# Fitting an antibody Fv to a charged face of a Chitinilyticum thermonuclease family protein

This site on a thermonuclease family protein from Chitinilyticum mixes acidic and basic side chains with tyrosines and exposed strand backbone. A binder has to cover those groups while replacing the hydrogen bonds they would otherwise make with water.

Target: MVLQGEVVGVSDGDTVTLLGEGRVEYKLRLAYIDSPEKKQAFGQQAKKSLSDMVYRQQIEATITDVDRYGRGVAELRLNGRYVNLEQVAAGYAWVYRQYAKKDLSAGELREFVAAEEAAKAAQRGLWQDGSPTPPWQWRREQKEN

Starting Fv: VH: QVQLVQSGAEVKKPGSSVKVSCKASGGSIILYRISWVRQAPGQGLEWMGWILLFNGKTNYAQKFQGRVIITADESSNTAYMELNSLKSEDTAVYYCAKGLSLIIDDDSDDYAYVLDIWGQGTMVTVSS VL: DIVLTQTPLSLPVSLGDQASISCRSSQSVLDDYGDDMLHWYLQKPGQSPKLLIYKASNRASGVPDRFSGSGSGTDFTLKISRVEAEDLGVYFCSQDDEDLRFTFGAGTKLELK

Modelled complex:
Amino acid sequence: MVLQGEVVGVSDGDTVTLLGEGRVEYKLRLAYIDSPEKKQAFGQQAKKSLSDMVYRQQIEATITDVDRYGRGVAELRLNGRYVNLEQVAAGYAWVYRQYAKKDLSAGELREFVAAEEAAKAAQRGLWQDGSPTPPWQWRREQKEN
Amino acid sequence: QVQLVQSGAEVKKPGSSVKVSCKASGGSIILYRISWVRQAPGQGLEWMGWILLFNGKTNYAQKFQGRVIITADESSNTAYMELNSLKSEDTAVYYCAKGLSLIIDDDSDDYAYVLDIWGQGTMVTVSS
Amino acid sequence: DIVLTQTPLSLPVSLGDQASISCRSSQSVLDDYGDDMLHWYLQKPGQSPKLLIYKASNRASGVPDRFSGSGSGTDFTLKISRVEAEDLGVYFCSQDDEDLRFTFGAGTKLELK
Repeated sequence: MVLQGEVVGVSDGDTVTLLGEGRVEYKLRLAYIDSPEKKQAFGQQAKKSLSDMVYRQQIEATITDVDRYGRGVAELRLNGRYVNLEQVAAGYAWVYRQYAKKDLSAGELREFVAAEEAAKAAQRGLWQDGSPTPPWQWRREQKEN
Repeated sequence: QVQLVQSGAEVKKPGSSVKVSCKASGGSIILYRISWVRQAPGQGLEWMGWILLFNGKTNYAQKFQGRVIITADESSNTAYMELNSLKSEDTAVYYCAKGLSLIIDDDSDDYAYVLDIWGQGTMVTVSS
Repeated sequence: DIVLTQTPLSLPVSLGDQASISCRSSQSVLDDYGDDMLHWYLQKPGQSPKLLIYKASNRASGVPDRFSGSGSGTDFTLKISRVEAEDLGVYFCSQDDEDLRFTFGAGTKLELK
């Protein structure tokens, strides 16, 4: 399903609120990626990165699923720019490969993996840390203590 | 306020099929999953499956795989559940229910996914 | 898949009693964020089920504070501090997984002695 509307909120590095037709608000999660949590290292920078790209912009959202938390799982595009991919390329999200390979073609998956590797090689964003903790591991570690 | 209104009671013979409708009013359900849950007389709840209306994606409980077909008509804001090869054990009330994410604390990403709105139920009686 | 076992299946009470209902899952209901994806529904006679407690301990809107949920992982409890007539009915625990598949316990009938 394809929606167009203004981004009226950015919750973190992979979650936005879209104001669509009829003043309906949609909570959207960026498909295929996982961004640092708000309290995790680089979490606020990841939020700022996404906000700088899309906040108050008219975007196109392609919703492919609805997740466990009721968020539309979406591909975001702004003037031909693929926001999900750019967030990875900027070094503010990991490719969530377990889920990405279920829904992406092999070619699309290679694009995401290449963007992640390029961000890592250039030490962009979270990759300035030589040993960054993935968000899924960070979440698990917060609970074990 | 979204409301779910189901089709009326049905009496069926063993081996036949039944198709129950679930129409939403007071709001779109296009981005919600509609689940079907049944309850035999004096028994508990059994989840049968869901449909995501906008893309027709389904997920069925293993017990009903191969016998249940859940469909949707996006333009009429309606979901359908069809149960084939009916047996006397299929005598039950059949509910549709809308999934909803409840927001507990948006700042901490504290949400819950629940079945918040239920239809009134449709009694299906299978007798020989 | 996950099996939810409720005890007791029938709970006779007098009005004003405390009531306690148990739900045990065959495996952990924790999600990736460490939340217990276990919920409680009440079905009053002749009505559809209604949400009571979500994520083990959170009361749904309009639910009185005499209802409390507790537990983690596999063992969960619903408590009613002072049973009122409007609380009579069948209580179901439920869980959902990452594919949004639901399962329900067999139910606990709260009824007058």

The structures and outcomes here are all model predictions, and none has been checked by experiment. Residues are numbered sequentially along each chain rather than by an antibody scheme.

At the start, heavy CDR-H1 and CDR-H2 covered the target's I63 to V66 strand, with heavy R33 and K57 forming salt bridges to target D65. CDR-H3 reached target Y69, G70 and K27, while the light chain gathered around target R68 and Y69. Each design was made from, and compared with, the best one so far, called the baseline.

## 1. Heavy S101T/light D32E

Heavy S101 in CDR-H3 lay against target Y69 and G70 and hydrogen-bonded to the Y69 backbone. Light D32 in CDR-L1 grazed target R139 and K143. With both changed, predicted binding was about the same, so the baseline stood. Threonine added a bond to the target G70 backbone but packed less there, perhaps an even trade, and the glutamate made only glancing contacts.

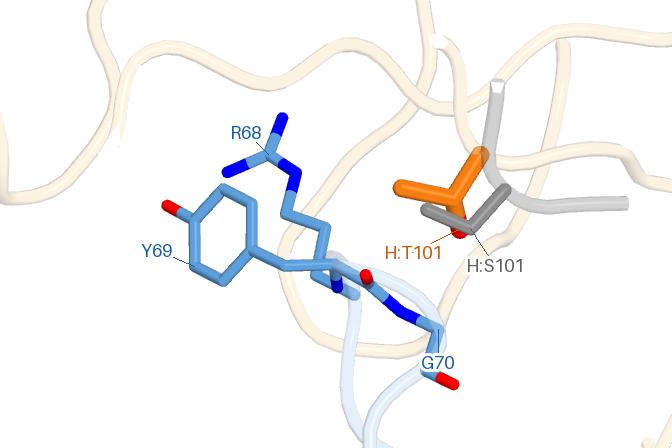
Heavy S101T with target R68, Y69 and G70, showing the old side chain in gray, the new one in orange and the target residues in blue. Throughout, dashed lines are the polar contacts of just the one model drawn; the discussion ignores those that don't recur across predictions.

## 2. Heavy S108N

Heavy S108 in CDR-H3 only brushed target K38. The design ranked level with the baseline and was not kept. Asparagine found no lasting partner, suggesting that this position contributed little.

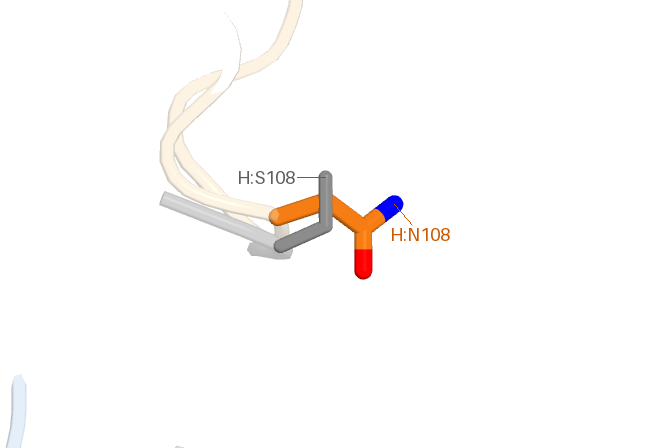
Heavy S108N, with the old binder laid onto the new pose and no target residue near enough to draw.

## 3. Light D97Y

Light D97 in CDR-L3 hydrogen-bonded to target R68 through its backbone. Predicted affinity was lower with tyrosine, and the change was dropped. That bond survived, but the pose shifted, costing light D96 its backbone bond to target R68 and heavy K57 its salt bridge to target D65. Accommodating the ring may have disturbed the wider fit.

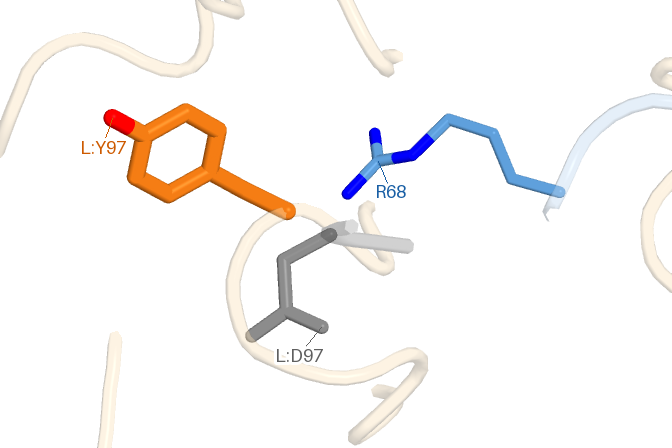
Light D97Y with target R68.

## 4. Heavy S101T/S108N

This design replaced both the serine against target Y69 and G70 and the one near target K38. Computed binding was essentially unchanged, and neither change was kept. Threonine bonded to the backbones of target Y69 and G70, and asparagine skimmed target K39. Heavy F54 lost packing against target I63 and T64, possibly offsetting any gain.

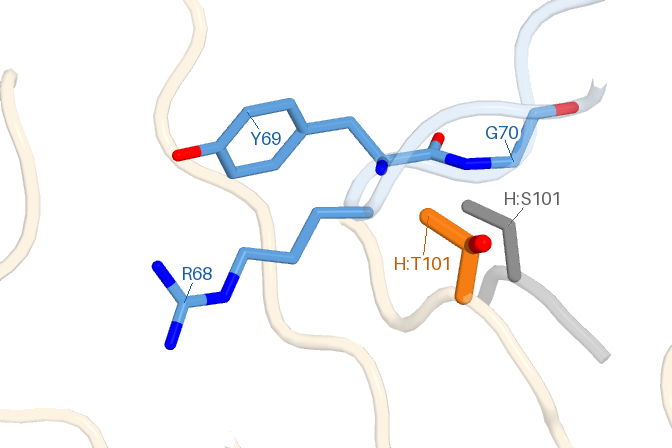
Heavy S101T with target R68, Y69 and G70.

## 5. Heavy R33V/S101L

Heavy R33 in CDR-H1 paired with target D65 and bonded to the target V66 backbone, while heavy S101 sat against target Y69 and G70. The design ranked worse and was discarded. No reliable pose emerged, so its contacts could not be read. Valine cannot replace arginine's polar bonds, and leucine may have crowded the loop, but the two effects were not separated.

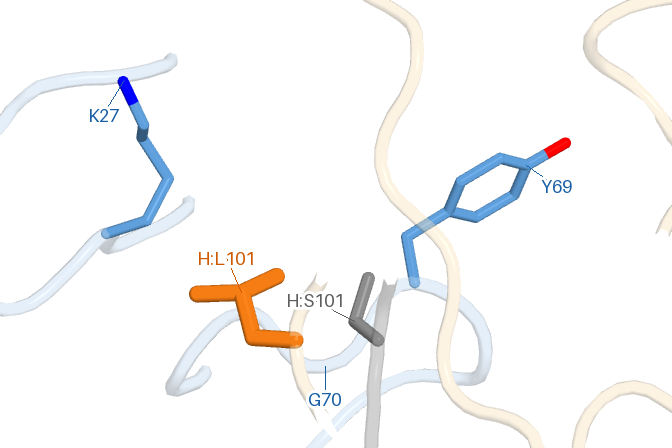
Heavy S101L with target K27, Y69 and G70.

## 6. Light M37E/D97Y

Both old residues met target R68, light M37 in CDR-L1 by packing and light D97 through its backbone. Predicted binding was weaker, and the baseline stayed. The glutamate formed a salt bridge to target R68, but the tyrosine had no stable contact and the pose moved. Light D97Y had already hurt alone, so the glutamate's own effect remained unclear.

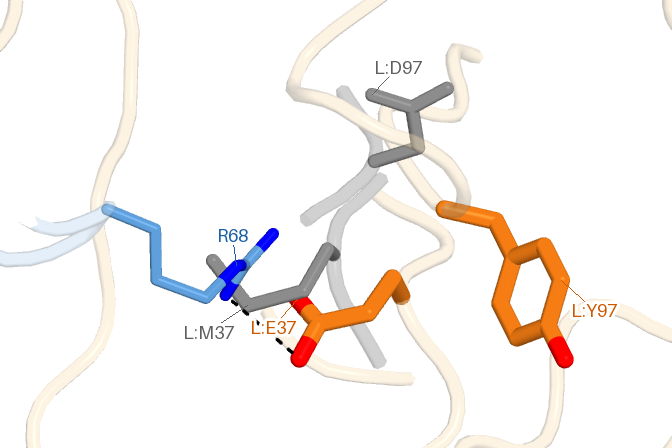
Light M37E/D97Y with target R68.

## 7. Light D97R

This change reversed the charge of the aspartate whose backbone bonded to target R68. The design was comparable by the score and was not adopted. The bond disappeared and the new arginine sat near the like charge of target R68. The contacts do not explain why this was tolerated, though an acid was apparently not essential here.

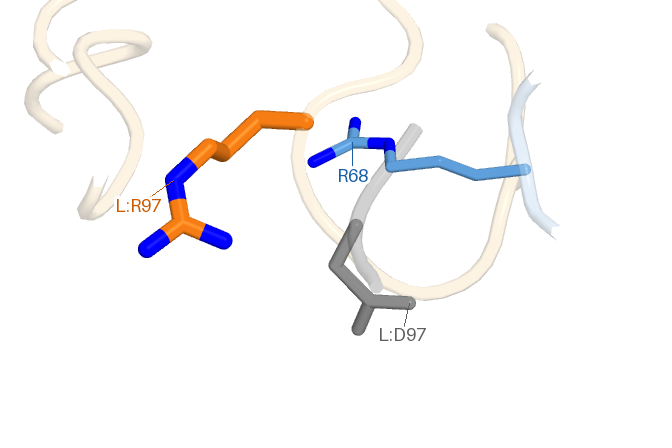
Light D97R with target R68.

## 8. Heavy Y32S

Heavy Y32 in CDR-H1 had no persistent contact with the target. With serine, computed binding went up, and this became the baseline. Serine made no stable contact either. Heavy D107 gained packing against target K39, while contacts to target M1, D65 and K27 were lost elsewhere. These shifts do not account for the gain, although removing the ring may have let the loop settle differently.

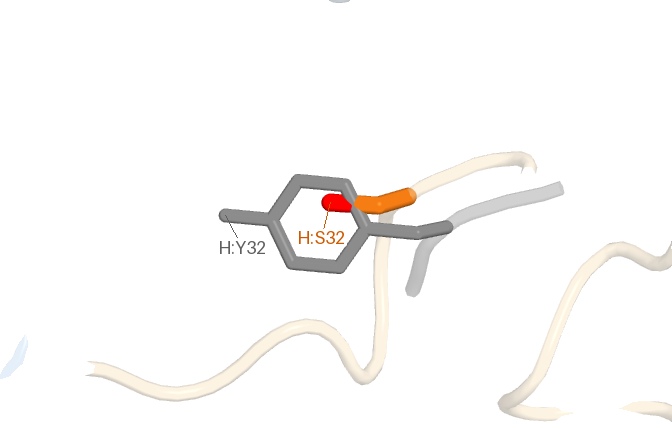
Heavy Y32S, with no target residue near enough to draw.

## 9. Heavy I30S/D109N

Heavy I30 in CDR-H1 rested on target M1, and heavy D109 in CDR-H3 lay close to the target acids D12 and E37. Predicted affinity was higher, and both changes joined heavy Y32S in the baseline.

Serine only grazed target M1, but heavy L31 regained its packing there and heavy K57 recovered its salt bridge to target D65. Asparagine hydrogen-bonded to both D12 and E37 of the target. Swapping a repelled carboxylate for a similarly sized amide donor is a plausible cause, but neither change was tried alone.

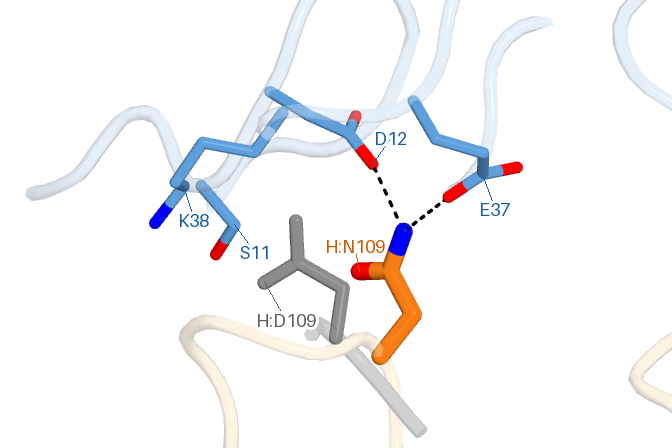
Heavy D109N with target S11, D12, E37 and K38.

## 10. Light D97E

In this baseline, light D97 made only marginal contact with target R68. The glutamate version was inferior by the score and was set aside. Its backbone bonded to target R68, but that arginine lost its salt bridge with light D96 and its packing with light M37. The longer acid probably unsettled neighbors that mattered more than the added bond.

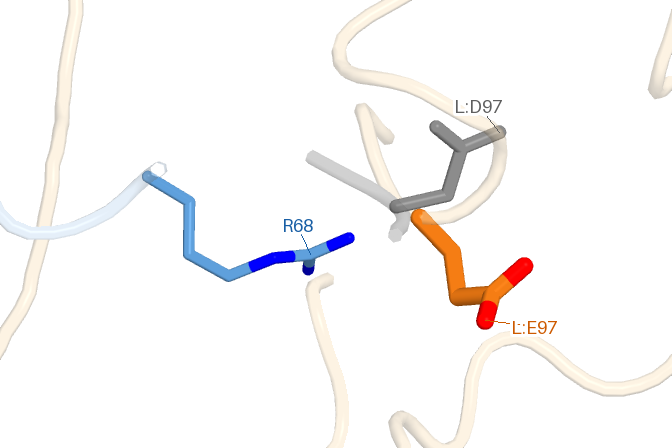
Light D97E with target R68.

## 11. Heavy S108N

Heavy S108 now had no regular target partner. Changing it left predicted affinity about where it was, and serine stayed. Asparagine merely brushed target K38 and K39, again consistent with a peripheral position.

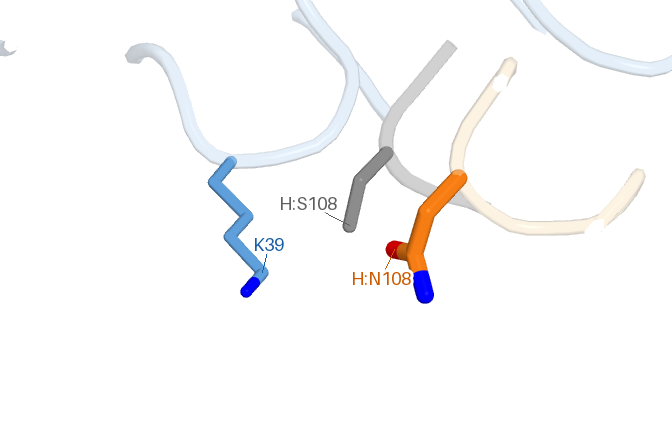
Heavy S108N with target K39.

## 12. Heavy I103Y

Heavy I103 in CDR-H3 lightly touched target K27. The design ranked about equal to the baseline and was not carried forward. The ring packed against that lysine, but light M37 lost its packing on target R68, so the effects may have cancelled.

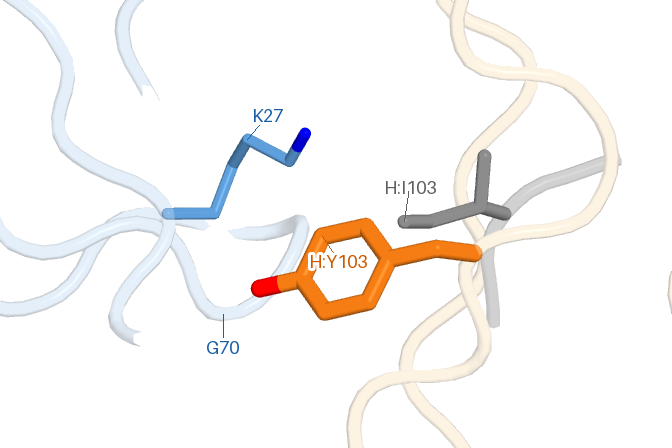
Heavy I103Y with target K27 and G70.

## 13. Heavy N55F

Heavy N55 in CDR-H2 was just within reach of target T64. Computed binding went down with phenylalanine, so asparagine was retained. The new ring covered target I63, T64 and D65, while neighboring heavy F54 lost its hold on the first two. The adjacent rings seem to have competed for one surface.

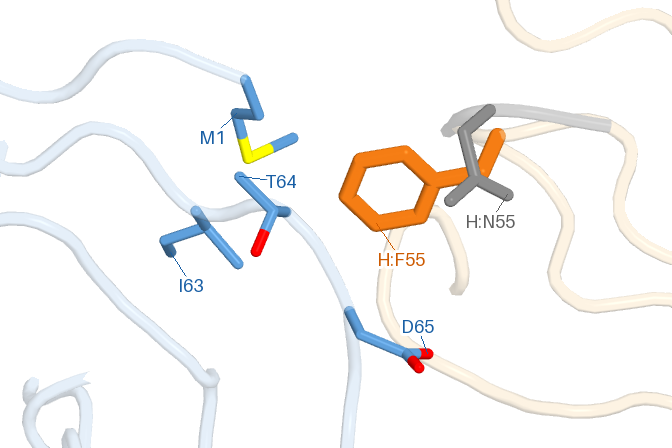
Heavy N55F with target M1, I63, T64 and D65.

## 14. Heavy Y113N

Heavy Y113 in CDR-H3 lay across target R68, Y69 and G70. Predicted binding was stronger with asparagine, which entered the baseline. Of those contacts it kept only R68, but heavy L100 now packed against target Y69 and G70, and heavy L102 against target Y26. Heavy L31 lost some packing. The smaller residue probably gave the rest of CDR-H3 room to approach.

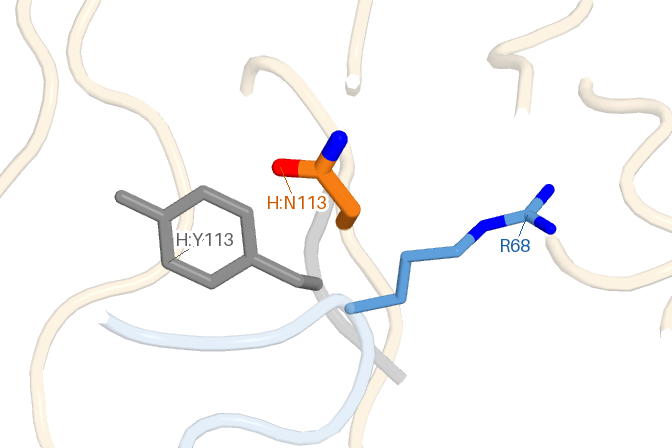
Heavy Y113N with target R68, the old binder laid onto the new pose.

## 15. Heavy S101Y

Heavy S101 now only skimmed target V66 and G70. The tyrosine design ranked far worse and was rejected. The ring found no stable partner. Heavy L100 came off target Y69, heavy L102 came off target Y26, and heavy I103 lost its main-chain bond to target G70. Bulk here likely distorted the loop, which fits the earlier tolerance of threonine and the poorer result of the design containing leucine.

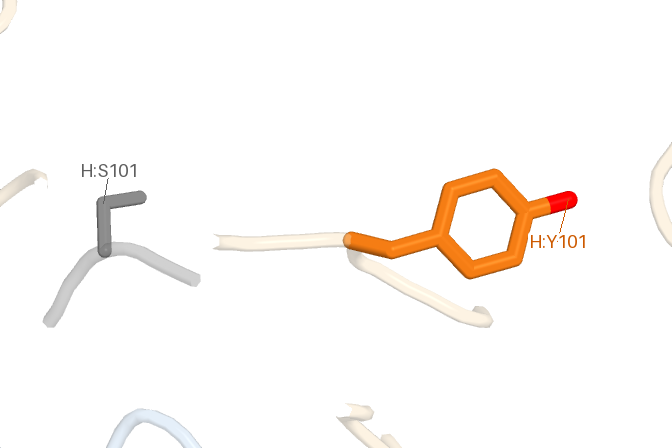
Heavy S101Y, with the old binder laid onto the new pose and no target residue near enough to draw.

## What this target wants from a binder

The best was design 14, carrying heavy I30S/Y32S/D109N/Y113N and the original light chain. It ranked far better than the start, and its interface was predicted with confidence.

Final Fv: VH: QVQLVQSGAEVKKPGSSVKVSCKASGGSISLSRISWVRQAPGQGLEWMGWILLFNGKTNYAQKFQGRVIITADESSNTAYMELNSLKSEDTAVYYCAKGLSLIIDDDSNDYANVLDIWGQGTMVTVSS VL: DIVLTQTPLSLPVSLGDQASISCRSSQSVLDDYGDDMLHWYLQKPGQSPKLLIYKASNRASGVPDRFSGSGSGTDFTLKISRVEAEDLGVYFCSQDDEDLRFTFGAGTKLELK

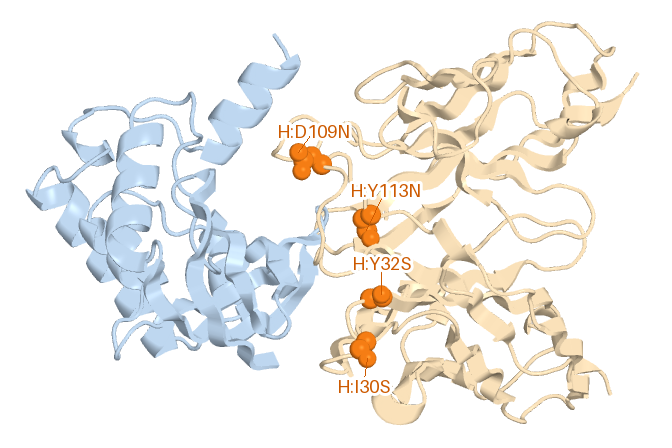
The final complex, with the target in pale blue, the binder in pale orange and the side chains that differ from the start as orange spheres.

On the heavy chain, the predictions favor basic R33 and K57 around target D65, with hydrophobic L31, L52 and F54 nearby and a small polar N55 bonding to the target T64 backbone. In CDR-H3, aliphatic residues at heavy 100, 102 and 104 cover target V24, Y26 and Y69 to R71, while the backbone of heavy 103 pairs with target G70.

On the light chain, the favored arrangement holds target R68 with acidic D96, the backbone of D97, and hydrophobic M37 and L100. Light D31, Y33 and D35 surround target Y69, and the light acids D32 and D99 pair with target R140 and K102, respectively. Most of these roles rest on the modelled contacts alone.

The predictions also favor small polar residues over tyrosine at heavy 32, 101 and 113. Serine at heavy 30 and a neutral amide at heavy 109 are supported only as a pair, and the amide's hydrogen bonds were not among the final contacts. They argue against a second ring beside heavy F54, tyrosine or glutamate at light 97, and above all a bulky ring at heavy 101. On this surface, a residue's effect on its neighbors often appeared to matter more than its own contacts.